Antibody Fv mutants against a polymerase beta nucleotidyltransferase domain-containing protein from Algoriphagus

Target sequence: MESIALNLDELAKLRKILSENGVSKAFLFGSVVTKNFDPDKSDLDILVDLEEKDPLKRGEKLLSIWDEIEFALGRRVDLVNLESLKNPILIEEIHKSKVLCYDREGEKMDV

Starting Fv, numbered sequentially along each chain: VH: QVQLQESGPGLVKPSETLSLTCTVSGYSRSSEDEINWIRQPFGKGLEWMGYISSSGSTNFNPSLKNRVTISRDTSKNQFSLKLSSVTAADTAVYYCARELKDKPIHYWGQGTTVTVSS VL: DIQMTQSPSSLSASVGDRVTITCRASQDISNYLNWYQQKPGKAPKLLIYYANSLRSGVPSRFSGSGSGTDYTFTISSLQPEDIATYFCQQDYSDVLTFGGGTKLEIK

Predicted complex (target, then binder):
């Protein structure tokens, strides 16, 4: 894993939280997948795909996941649901840089 | 390590413009992030003043809309608050605070006290 | 504007007491209500979000309940470190508003 700034313990905590909260896939993006990550100042940028389709329940779930990851990792977290993204420039940048970090169906993890 | 830090003059004369800066470290470049300004008169409640997003969109408390300006210095990752025509009622602690999209405000600066006095 | 009416404005209680603070919105805010703790000289700290979700790492003696226009914040057994002012805040609207606050003291 050449460009991921999280260690194995942090990745394991992240994956456990995602698996317990109805996430089907998750990706890391932004500075954490580059050499520009500042562990003291940078947000941890995570893109998630949730199984829950009801907008209210999905919102509640996103808040819970965000809160749990921030607590578990001790880091500021920017948690993004792919379905809520509207800026096409940001969407393109995420797709170019994103690294799969969790897949419920047991697919190989790139991290 | 403090992520948000307010700075500016602690004393402002009546009728002048109050001007504060919020310096944000580790600030996300997401167009969905918001920086809020909130104030608290001594011994009183919190009043939301307004916000600015990373894209430059703003929204202000209607009670202050004619006096408040919030802007971003894109070269320095800094955010400015200006409040015009101040009176003693504007004496307060001023906070900047970060809101990630769809999350509550939970990253606050330490606050800076501004006194409006002759 | 959505007005937030918080009561009581101040409260004095003994260690071990159950403490209840209420917040009423002028319209339905669909559980978009947060509770903050502010200790003297410090910025507010988020304890509860979305009416009843306890932020991770916050002691379980804190809780939130309610819906619609009426919301309640509870400390099940007051501790000395809970001396603070508590605020509700709605984020249903793009114009954020806070309750007037409740100053909590230990007898």
């Amino acid at each position: 894993m050449e460009s991921i700034a999280l260690n194995l313990d942090e990745l394991a905590k992240l994956r456990k939280i995602l698996s317990e909260n109805g996430v089907s896939k998750a990706f890391l993006f932004g500075s954490v997948v580059t050499k520009n990550f500042d562990p003291d100042k940078s947000d941890l940028d995570i893109l998630v795909d949730l199984e829950e389709k009801d907008p209210l329940k999905r919102g509640e779930k996103l808040l819970s996941i965000w809160d749990e990851i921030e607590f578990a990792l001790g880091r500021r977290v920017d948690l993004v649901n792919l379905e809520s993204l509207k800026n096409p420039i940001l969407i393109e940048e995420i797709h170019k840089s994103k690294v799969l970090c969790y897949d419920r169906e047991g697919e190989k993890m790139d991290v | 390590q403090v992520q948000l830090q307010e700075s500016g003059p602690g004393l402002v004369k009546p009728s002048e413009t109050l001007s504060l800066t919020c310096t944000v470290s580790g600030y996300s470049r997401s167009s969905e992030d918001e920086i809020n300004w909130i104030r608290q008169p001594f011994g009183k409640g919190l009043e939301w003043m307004g916000y600015i997003s990373s894209s430059g969109s703003t929204n202000f408390n209607p009670s202050l809309k004619n006096r408040v300006t919030i802007s971003r210095d894109t070269s320095k990752n800094q955010f400015s608050l200006k409040l015009s025509s101040v009176t003693a009622a504007d004496t307060a602690v001023y906070y900047c605070a970060r809101e990630l999209k769809d999350k509550p405000i939970h990253y606050w600066g330490q606050g800076t006290t501004v006194t409006v006095s002759s | 504007d959505i007005q937030m009416t918080q009561s009581p404005s101040s409260l004095s209680a003994s260690v071990g007491d159950r403490v209840t603070i209420t917040c009423r919105a002028s319209q339905d805010i669909s559980n978009y209500l947060n509770w903050y703790q502010q200790k003297p000289g410090k910025a507010p700290k988020l304890l509860i979000y979305y009416a009843n979700s306890l932020r991770s790492g916050v002691p379980s003696r804190f809780s939130g309940s309610g819906s619609g226009t009426d919301y309640t914040f509870t400390i099940s057994s007051l501790q000395p470190e809970d001396i603070a002012t508590y605020f509700c805040q709605q984020d249903y609207s793009d114009v954020l508003t806070f309750g007037g606050g409740t100053k909590l003291e230990i007898k």

All structures and binding effects described here were computed, and none was measured.

1. The VH p.Ser28Thr mutant, modelled in complex with the target, was seemingly a weaker binder than the starting design. Ser28, in CDR-H1, had only brushed target Asp43 and Asp78, and the mutant could not be placed reliably. Threonine keeps the hydroxyl but adds a branching methyl, which may have been awkward beside these carboxylates. Serine stayed.

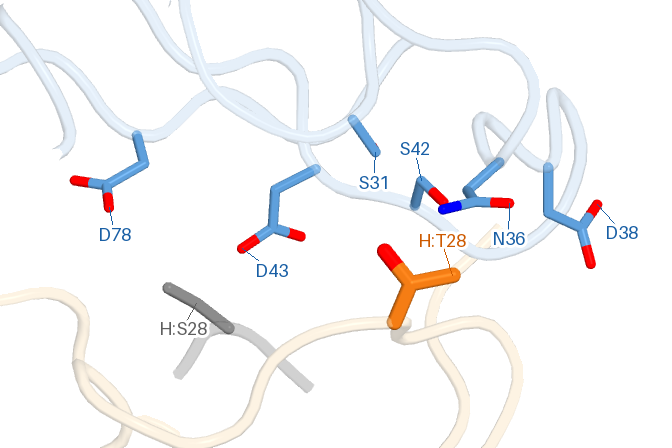
VH p.Ser28Thr overlaid on the earlier pose near target Asp43 and Asp78, with the old side chain gray, the new one orange and target residues blue. Here and below, any dashes link polar atoms that lie close in one sampled model; some don't hold up in repeat predictions, and the text doesn't count them.

2. Predicted binding strength for VH p.Ser30Phe seemed higher than for the baseline. Ser30, in CDR-H1, had made only glancing contact with target Asp78 and Leu90. The phenyl ring lay against target loop residues Phe29 and Gly30 and helical Leu90, Glu93 and Ile94. It probably covered a largely nonpolar patch that serine was too small and polar to use. This mutant became the baseline.

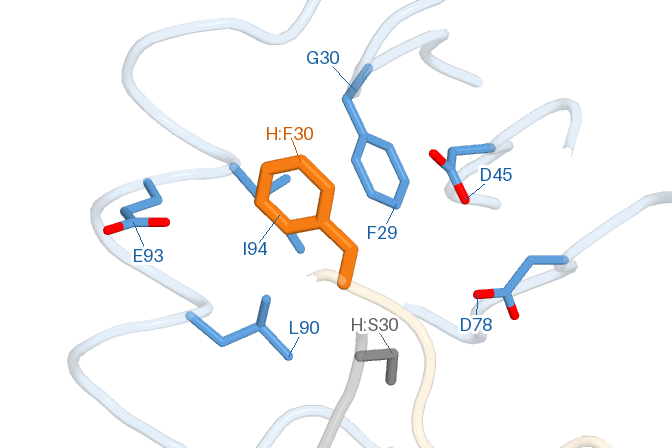
VH p.Ser30Phe with target Phe29, Gly30, Leu90, Glu93 and Ile94.

3. What VH p.Gly26Phe and VL p.Ser56Pro together produced was much weaker predicted binding. Gly26, in CDR-H1, had skirted the target's Lys41–Asp43 loop and Arg76. Ser56, in CDR-L2, had hydrogen-bonded to target Asp67 through both backbone and side chain while resting against Phe71. No dependable complex emerged. Proline lacks both the amide hydrogen and the hydroxyl, and phenylalanine may have crowded the loop, so either could have been responsible. Both were dropped.

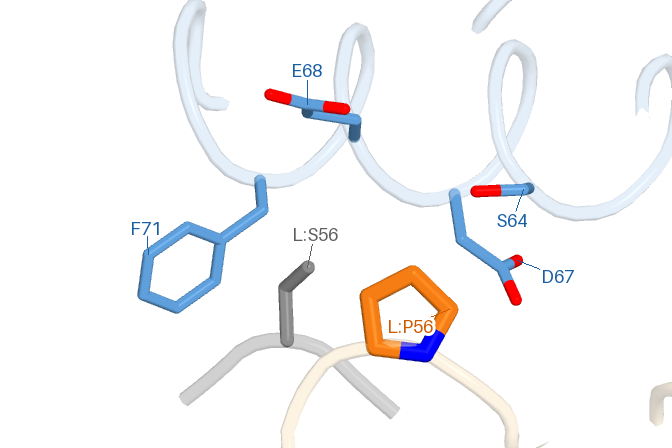
VL p.Ser56Pro with target Asp67, Glu68 and Phe71.

4. Modelled with the target, the VH p.Tyr107Asn mutant appeared to bind more weakly than the baseline. Tyr107, in CDR-H3, had hydrogen-bonded to target Glu70 and leaned against both Glu70 and Arg76. The mutant's position was uncertain. Asparagine can donate a hydrogen bond, but presumably lacked the reach and broad face to serve both partners. Tyrosine was retained.

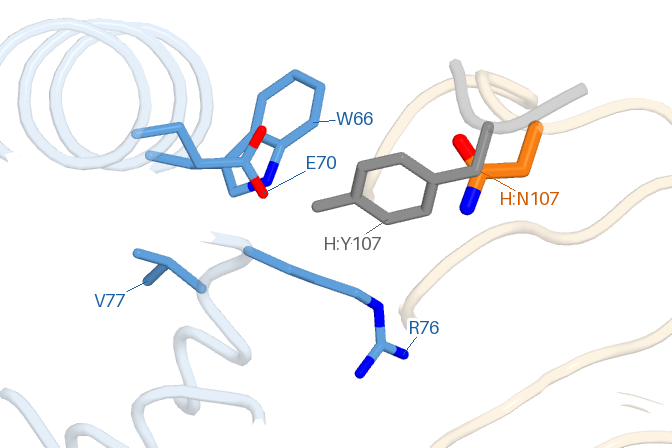
VH p.Tyr107Asn with target Trp66, Glu70 and Arg76.

5. For VH p.Lys101Tyr, computed binding strength fell far below the baseline. Lys101, in CDR-H3, had just grazed target Ser84, and the mutant found no convincing orientation. So light a contact did not explain so large a loss, although a rigid ring may fit poorly where a flexible, charged chain had been. The swap was discarded.

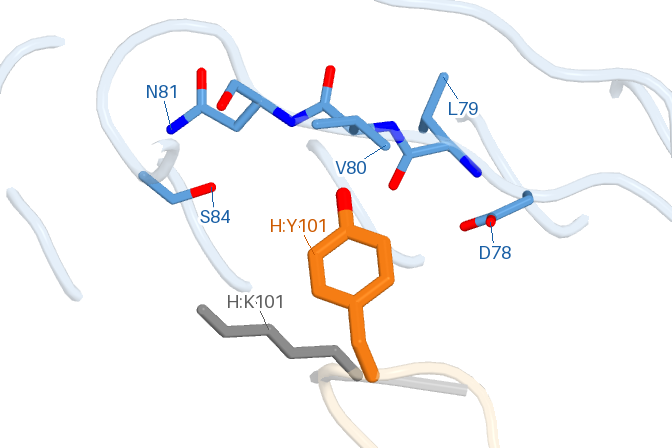
VH p.Lys101Tyr overlaid on the earlier pose, with target Asp78, Leu79 and Ser84.

6. Combining VH p.Tyr107Arg with VL p.Asn52Gly gave much weaker predicted binding. Asn52, in CDR-L2, had made no consistent target contact, whereas Tyr107 had spanned target Glu70 and Arg76. The modelled complex was unreliable. Arginine might pair with the glutamate, but would also bring positive charge beside target Arg76, and glycine might have loosened CDR-L2. The effects could not be separated, and neither swap was kept.

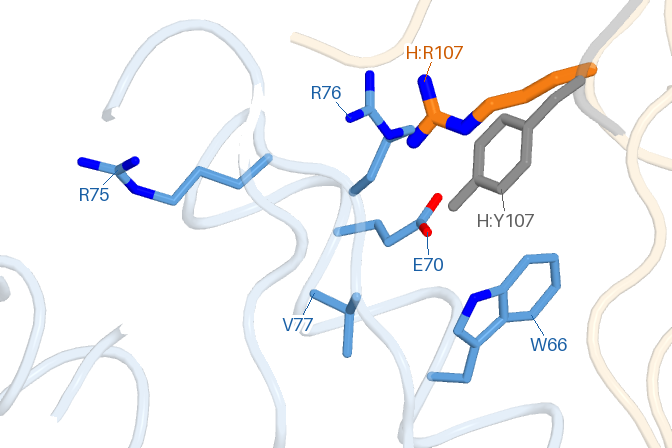
VH p.Tyr107Arg overlaid on the earlier pose, with target Glu70, Arg75 and Arg76.

7. The mutant carrying VH p.Arg29His and p.Phe30Gln was, in the model, a far weaker binder. In CDR-H1, Arg29 had formed a salt bridge with target Glu93, next to the patch covered by Phe30. The mutant had no well-defined placement. Histidine is shorter and mostly uncharged, while glutamine is a polar substitute for a phenyl ring, so both charge pairing and nonpolar burial may have suffered. The baseline stood.

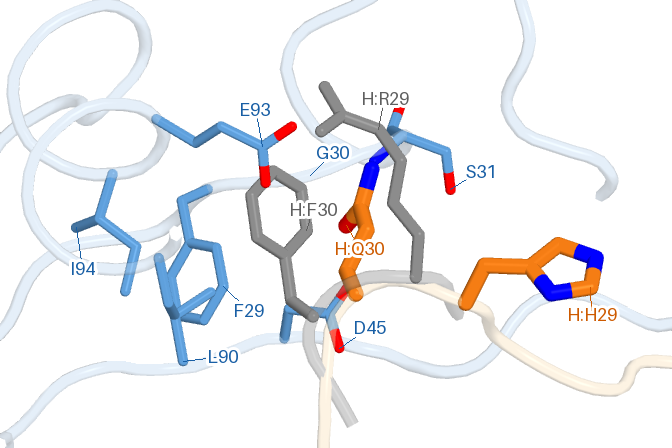
VH p.Arg29His and p.Phe30Gln with target Phe29, Leu90, Glu93 and Ile94.

8. Binding strength for VL p.Ser56His was predicted to exceed that of the baseline. Like serine, histidine hydrogen-bonded to target Asp67 through backbone and side chain and touched Phe71. It also lay against Asp67 and Glu68. The imidazole apparently covered more of this acidic helix without giving up the polar contacts, which proline could not have supplied. The swap was carried forward.

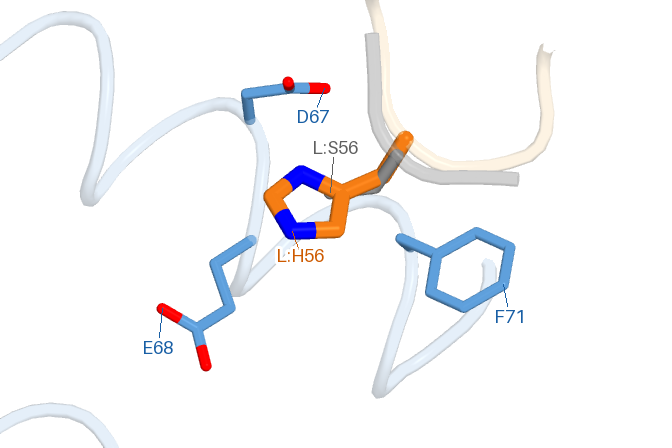
VL p.Ser56His with target Asp67, Glu68 and Phe71.

9. What VH p.Pro104Tyr produced was a large loss of predicted binding. Pro104, in CDR-H3, had rested on the indole of target Trp66, and the mutant could not be positioned with any assurance. Proline both offers a compact nonpolar face and restrains the backbone. Tyrosine probably gave up that restraint and may have been too bulky. Proline remained.

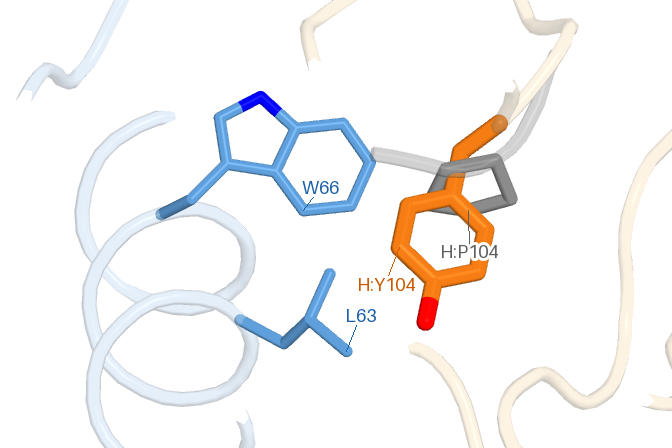
VH p.Pro104Tyr overlaid on the earlier pose, with target Leu63 and Trp66.

10. The VH p.His106Met and p.Tyr107Trp mutant, modelled against the target, seemed a much weaker binder. His106, in CDR-H3, had lain against target Trp66 and, like Tyr107, hydrogen-bonded to Glu70. No trustworthy pose was obtained. Methionine cannot donate that bond, and tryptophan carries its donor in a different place, so the pair may have left the carboxylate poorly partnered. Neither was adopted.

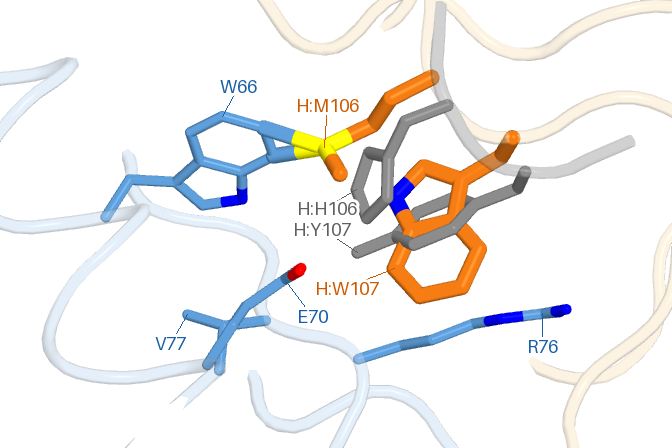
VH p.His106Met and p.Tyr107Trp with target Trp66, Glu70 and Arg76.

11. Predicted binding strength for VL p.Tyr49Pro was far lower than for the baseline. Tyr49, a framework residue just before CDR-L2, had contacted target Leu63 and Asp67 and hydrogen-bonded to the latter. How the mutant would sit was unresolved. Proline removed the ring and hydroxyl that suited this mixed surface, and could also have distorted the local backbone. The swap was rejected.

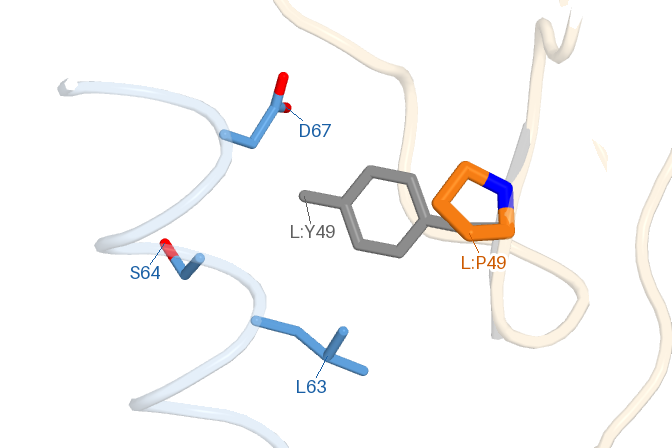
VL p.Tyr49Pro overlaid on the earlier pose, with target Leu63, Ser64 and Asp67.

12. Together, VH p.Lys103Phe and p.Tyr107Phe yielded much weaker computed binding. Lys103, in CDR-H3, had run alongside target Leu63 and Trp66 and hydrogen-bonded to the backbone of Leu79. The mutant lacked a credible pose. Both swaps preserved nonpolar surface but removed a donor, the lysine amine and the tyrosine hydroxyl that met target Glu70. This suggested that the polar tips mattered, without showing which mattered more. Both were set aside.

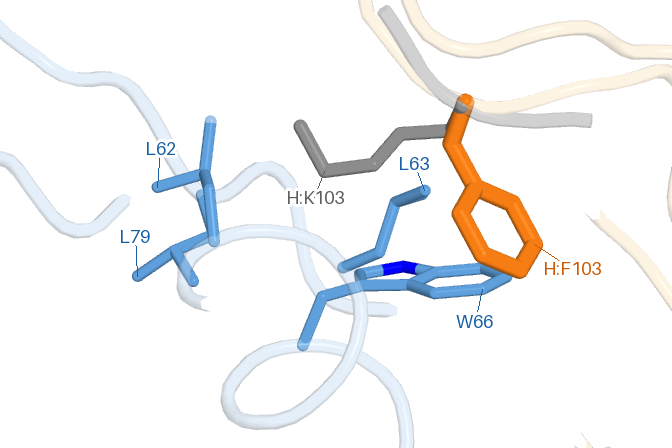
VH p.Lys103Phe overlaid on the earlier pose, with target Leu63, Trp66 and Leu79.

13. With VH p.Tyr27Ala and p.Glu99Arg, the modelled Fv was seemingly a stronger binder. Neither Tyr27 in CDR-H1 nor Glu99 in CDR-H3 had touched the target consistently. Ala27 came lightly against target Asp43, Arg99 made no lasting contact, and VH Ser28 gained a backbone hydrogen bond to Asp43. Losing the ring may have let CDR-H1 settle closer, and the charge reversal may have suited the acidic target surface. Neither explanation was isolated, and both swaps entered the baseline.

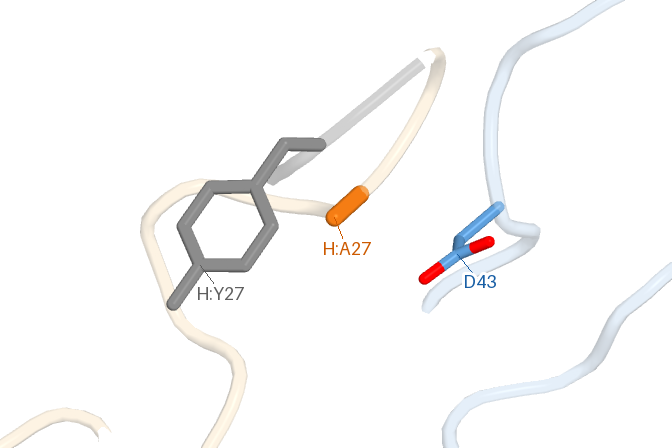
VH p.Tyr27Ala with target Asp43.

14. Computed binding strength for VH p.Gly26Trp with p.Ile35Trp dropped far below the baseline. Gly26 had by then formed a backbone-to-backbone hydrogen bond with target Asp43. Trp26 lost it and instead lay along Lys41, Ser42 and Asp43. VH position 35 had no steady contact in either form, but VH Asp33 now approached the like charges of target Asp43 and Asp78. Bulk at either site may have displaced CDR-H1, with the added surface failing to compensate. Both were abandoned.

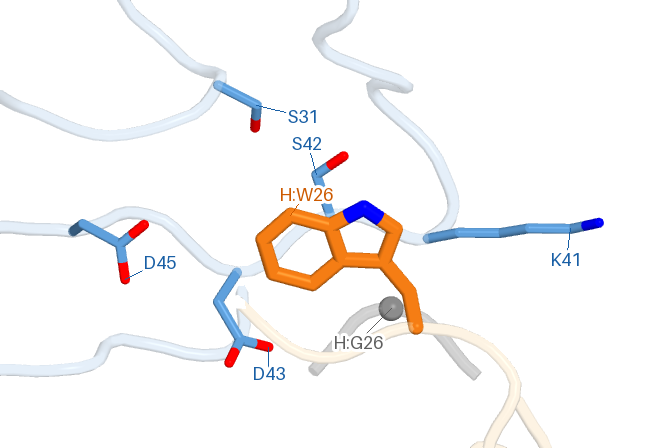
VH p.Gly26Trp with target Lys41, Ser42 and Asp43.

15. What VH p.Arg98Lys and p.Tyr107Ile produced was far weaker predicted binding. In CDR-H3, the salt bridge from Arg98 to target Asp43 gave way to one from Lys98 to Asp78. Ile107 still touched target Arg76 but lost Glu70. VH Gln1 gained hydrogen bonds to the target backbone, while VH Gln3, VH Phe30 and VL Tyr50 lost contacts with target Arg76, Ile94 and Glu60, respectively. Such scattered changes suggested that the whole Fv had shifted. The baseline was unchanged.

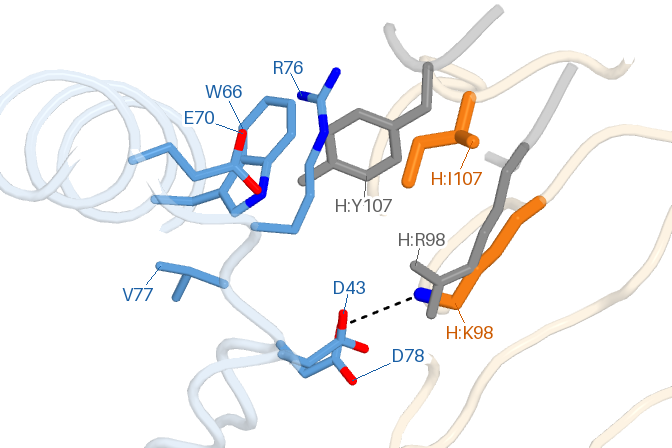
VH p.Arg98Lys and p.Tyr107Ile with target Asp43, Glu70, Arg76 and Asp78.

16. The mutant with VH p.Ala27Lys and VL p.Tyr50Val was modelled as a stronger binder than the baseline. Lys27, like alanine, only skimmed target Asp43, although VH Ser28 gained closer contact with that residue. In CDR-L2, Tyr50 had hydrogen-bonded to and rested against target Glu60, whereas Val50 merely brushed Leu63. The direct contacts did not explain the gain, though extra positive charge near the acidic loop may have helped. Both swaps were kept.

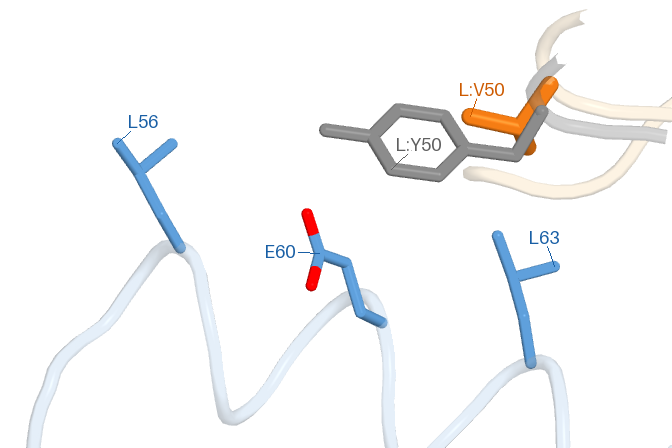
VL p.Tyr50Val with target Leu56, Glu60 and Leu63.

Mutant 16 was the best overall, with a confidently modelled interface and far stronger predicted binding than the starting Fv. It carried VH p.Tyr27Lys, p.Ser30Phe and p.Glu99Arg, and VL p.Tyr50Val and p.Ser56His.

Final sequence: VH: QVQLQESGPGLVKPSETLSLTCTVSGKSRFSEDEINWIRQPFGKGLEWMGYISSSGSTNFNPSLKNRVTISRDTSKNQFSLKLSSVTAADTAVYYCARRLKDKPIHYWGQGTTVTVSS VL: DIQMTQSPSSLSASVGDRVTITCRASQDISNYLNWYQQKPGKAPKLLIYVANSLRHGVPSRFSGSGSGTDYTFTISSLQPEDIATYFCQQDYSDVLTFGGGTKLEIK

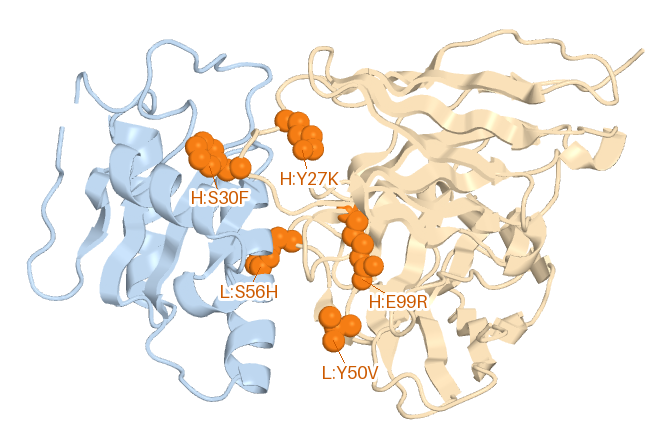
The final complex, with the target pale blue, the binder pale orange and side chains that differ from the start as orange spheres.

Along the target helix from Leu63 to Phe71, the predictions favored side chains combining a broad surface with a polar group. VL Tyr49, Arg55 and His56 engaged target Asp67, while VH His106 and Tyr107 hydrogen-bonded to Glu70. Target Trp66 was covered by VH Lys103, Pro104 and His106 and VL Arg55, with the lysine also reaching the target's Leu79 backbone. Every mutant lacking VH Tyr107 fared worse, although only asparagine was tested alone.

At the target patch around Phe29, Leu90 and Ile94, the predictions favored an aromatic ring at VH 30, with VH Arg29 beside it pairing with target Glu93. Around target Asp43 and Asp45, they favored a close-fitting CDR-H1 with glycine at VH 26 and serine at VH 28, supported by the salt bridge from VH Arg98. Added positive charge at VH 27 and 99 accompanied gains, but only in paired swaps.

The predictions disfavored large rings at VH 101 and 104, branching at VH 28 and proline at VL 49. On the less certain evidence of double mutants, they also argued against bulk at VH 26, proline at VL 56 and removing the donors that met target Glu70 and the Leu79 backbone.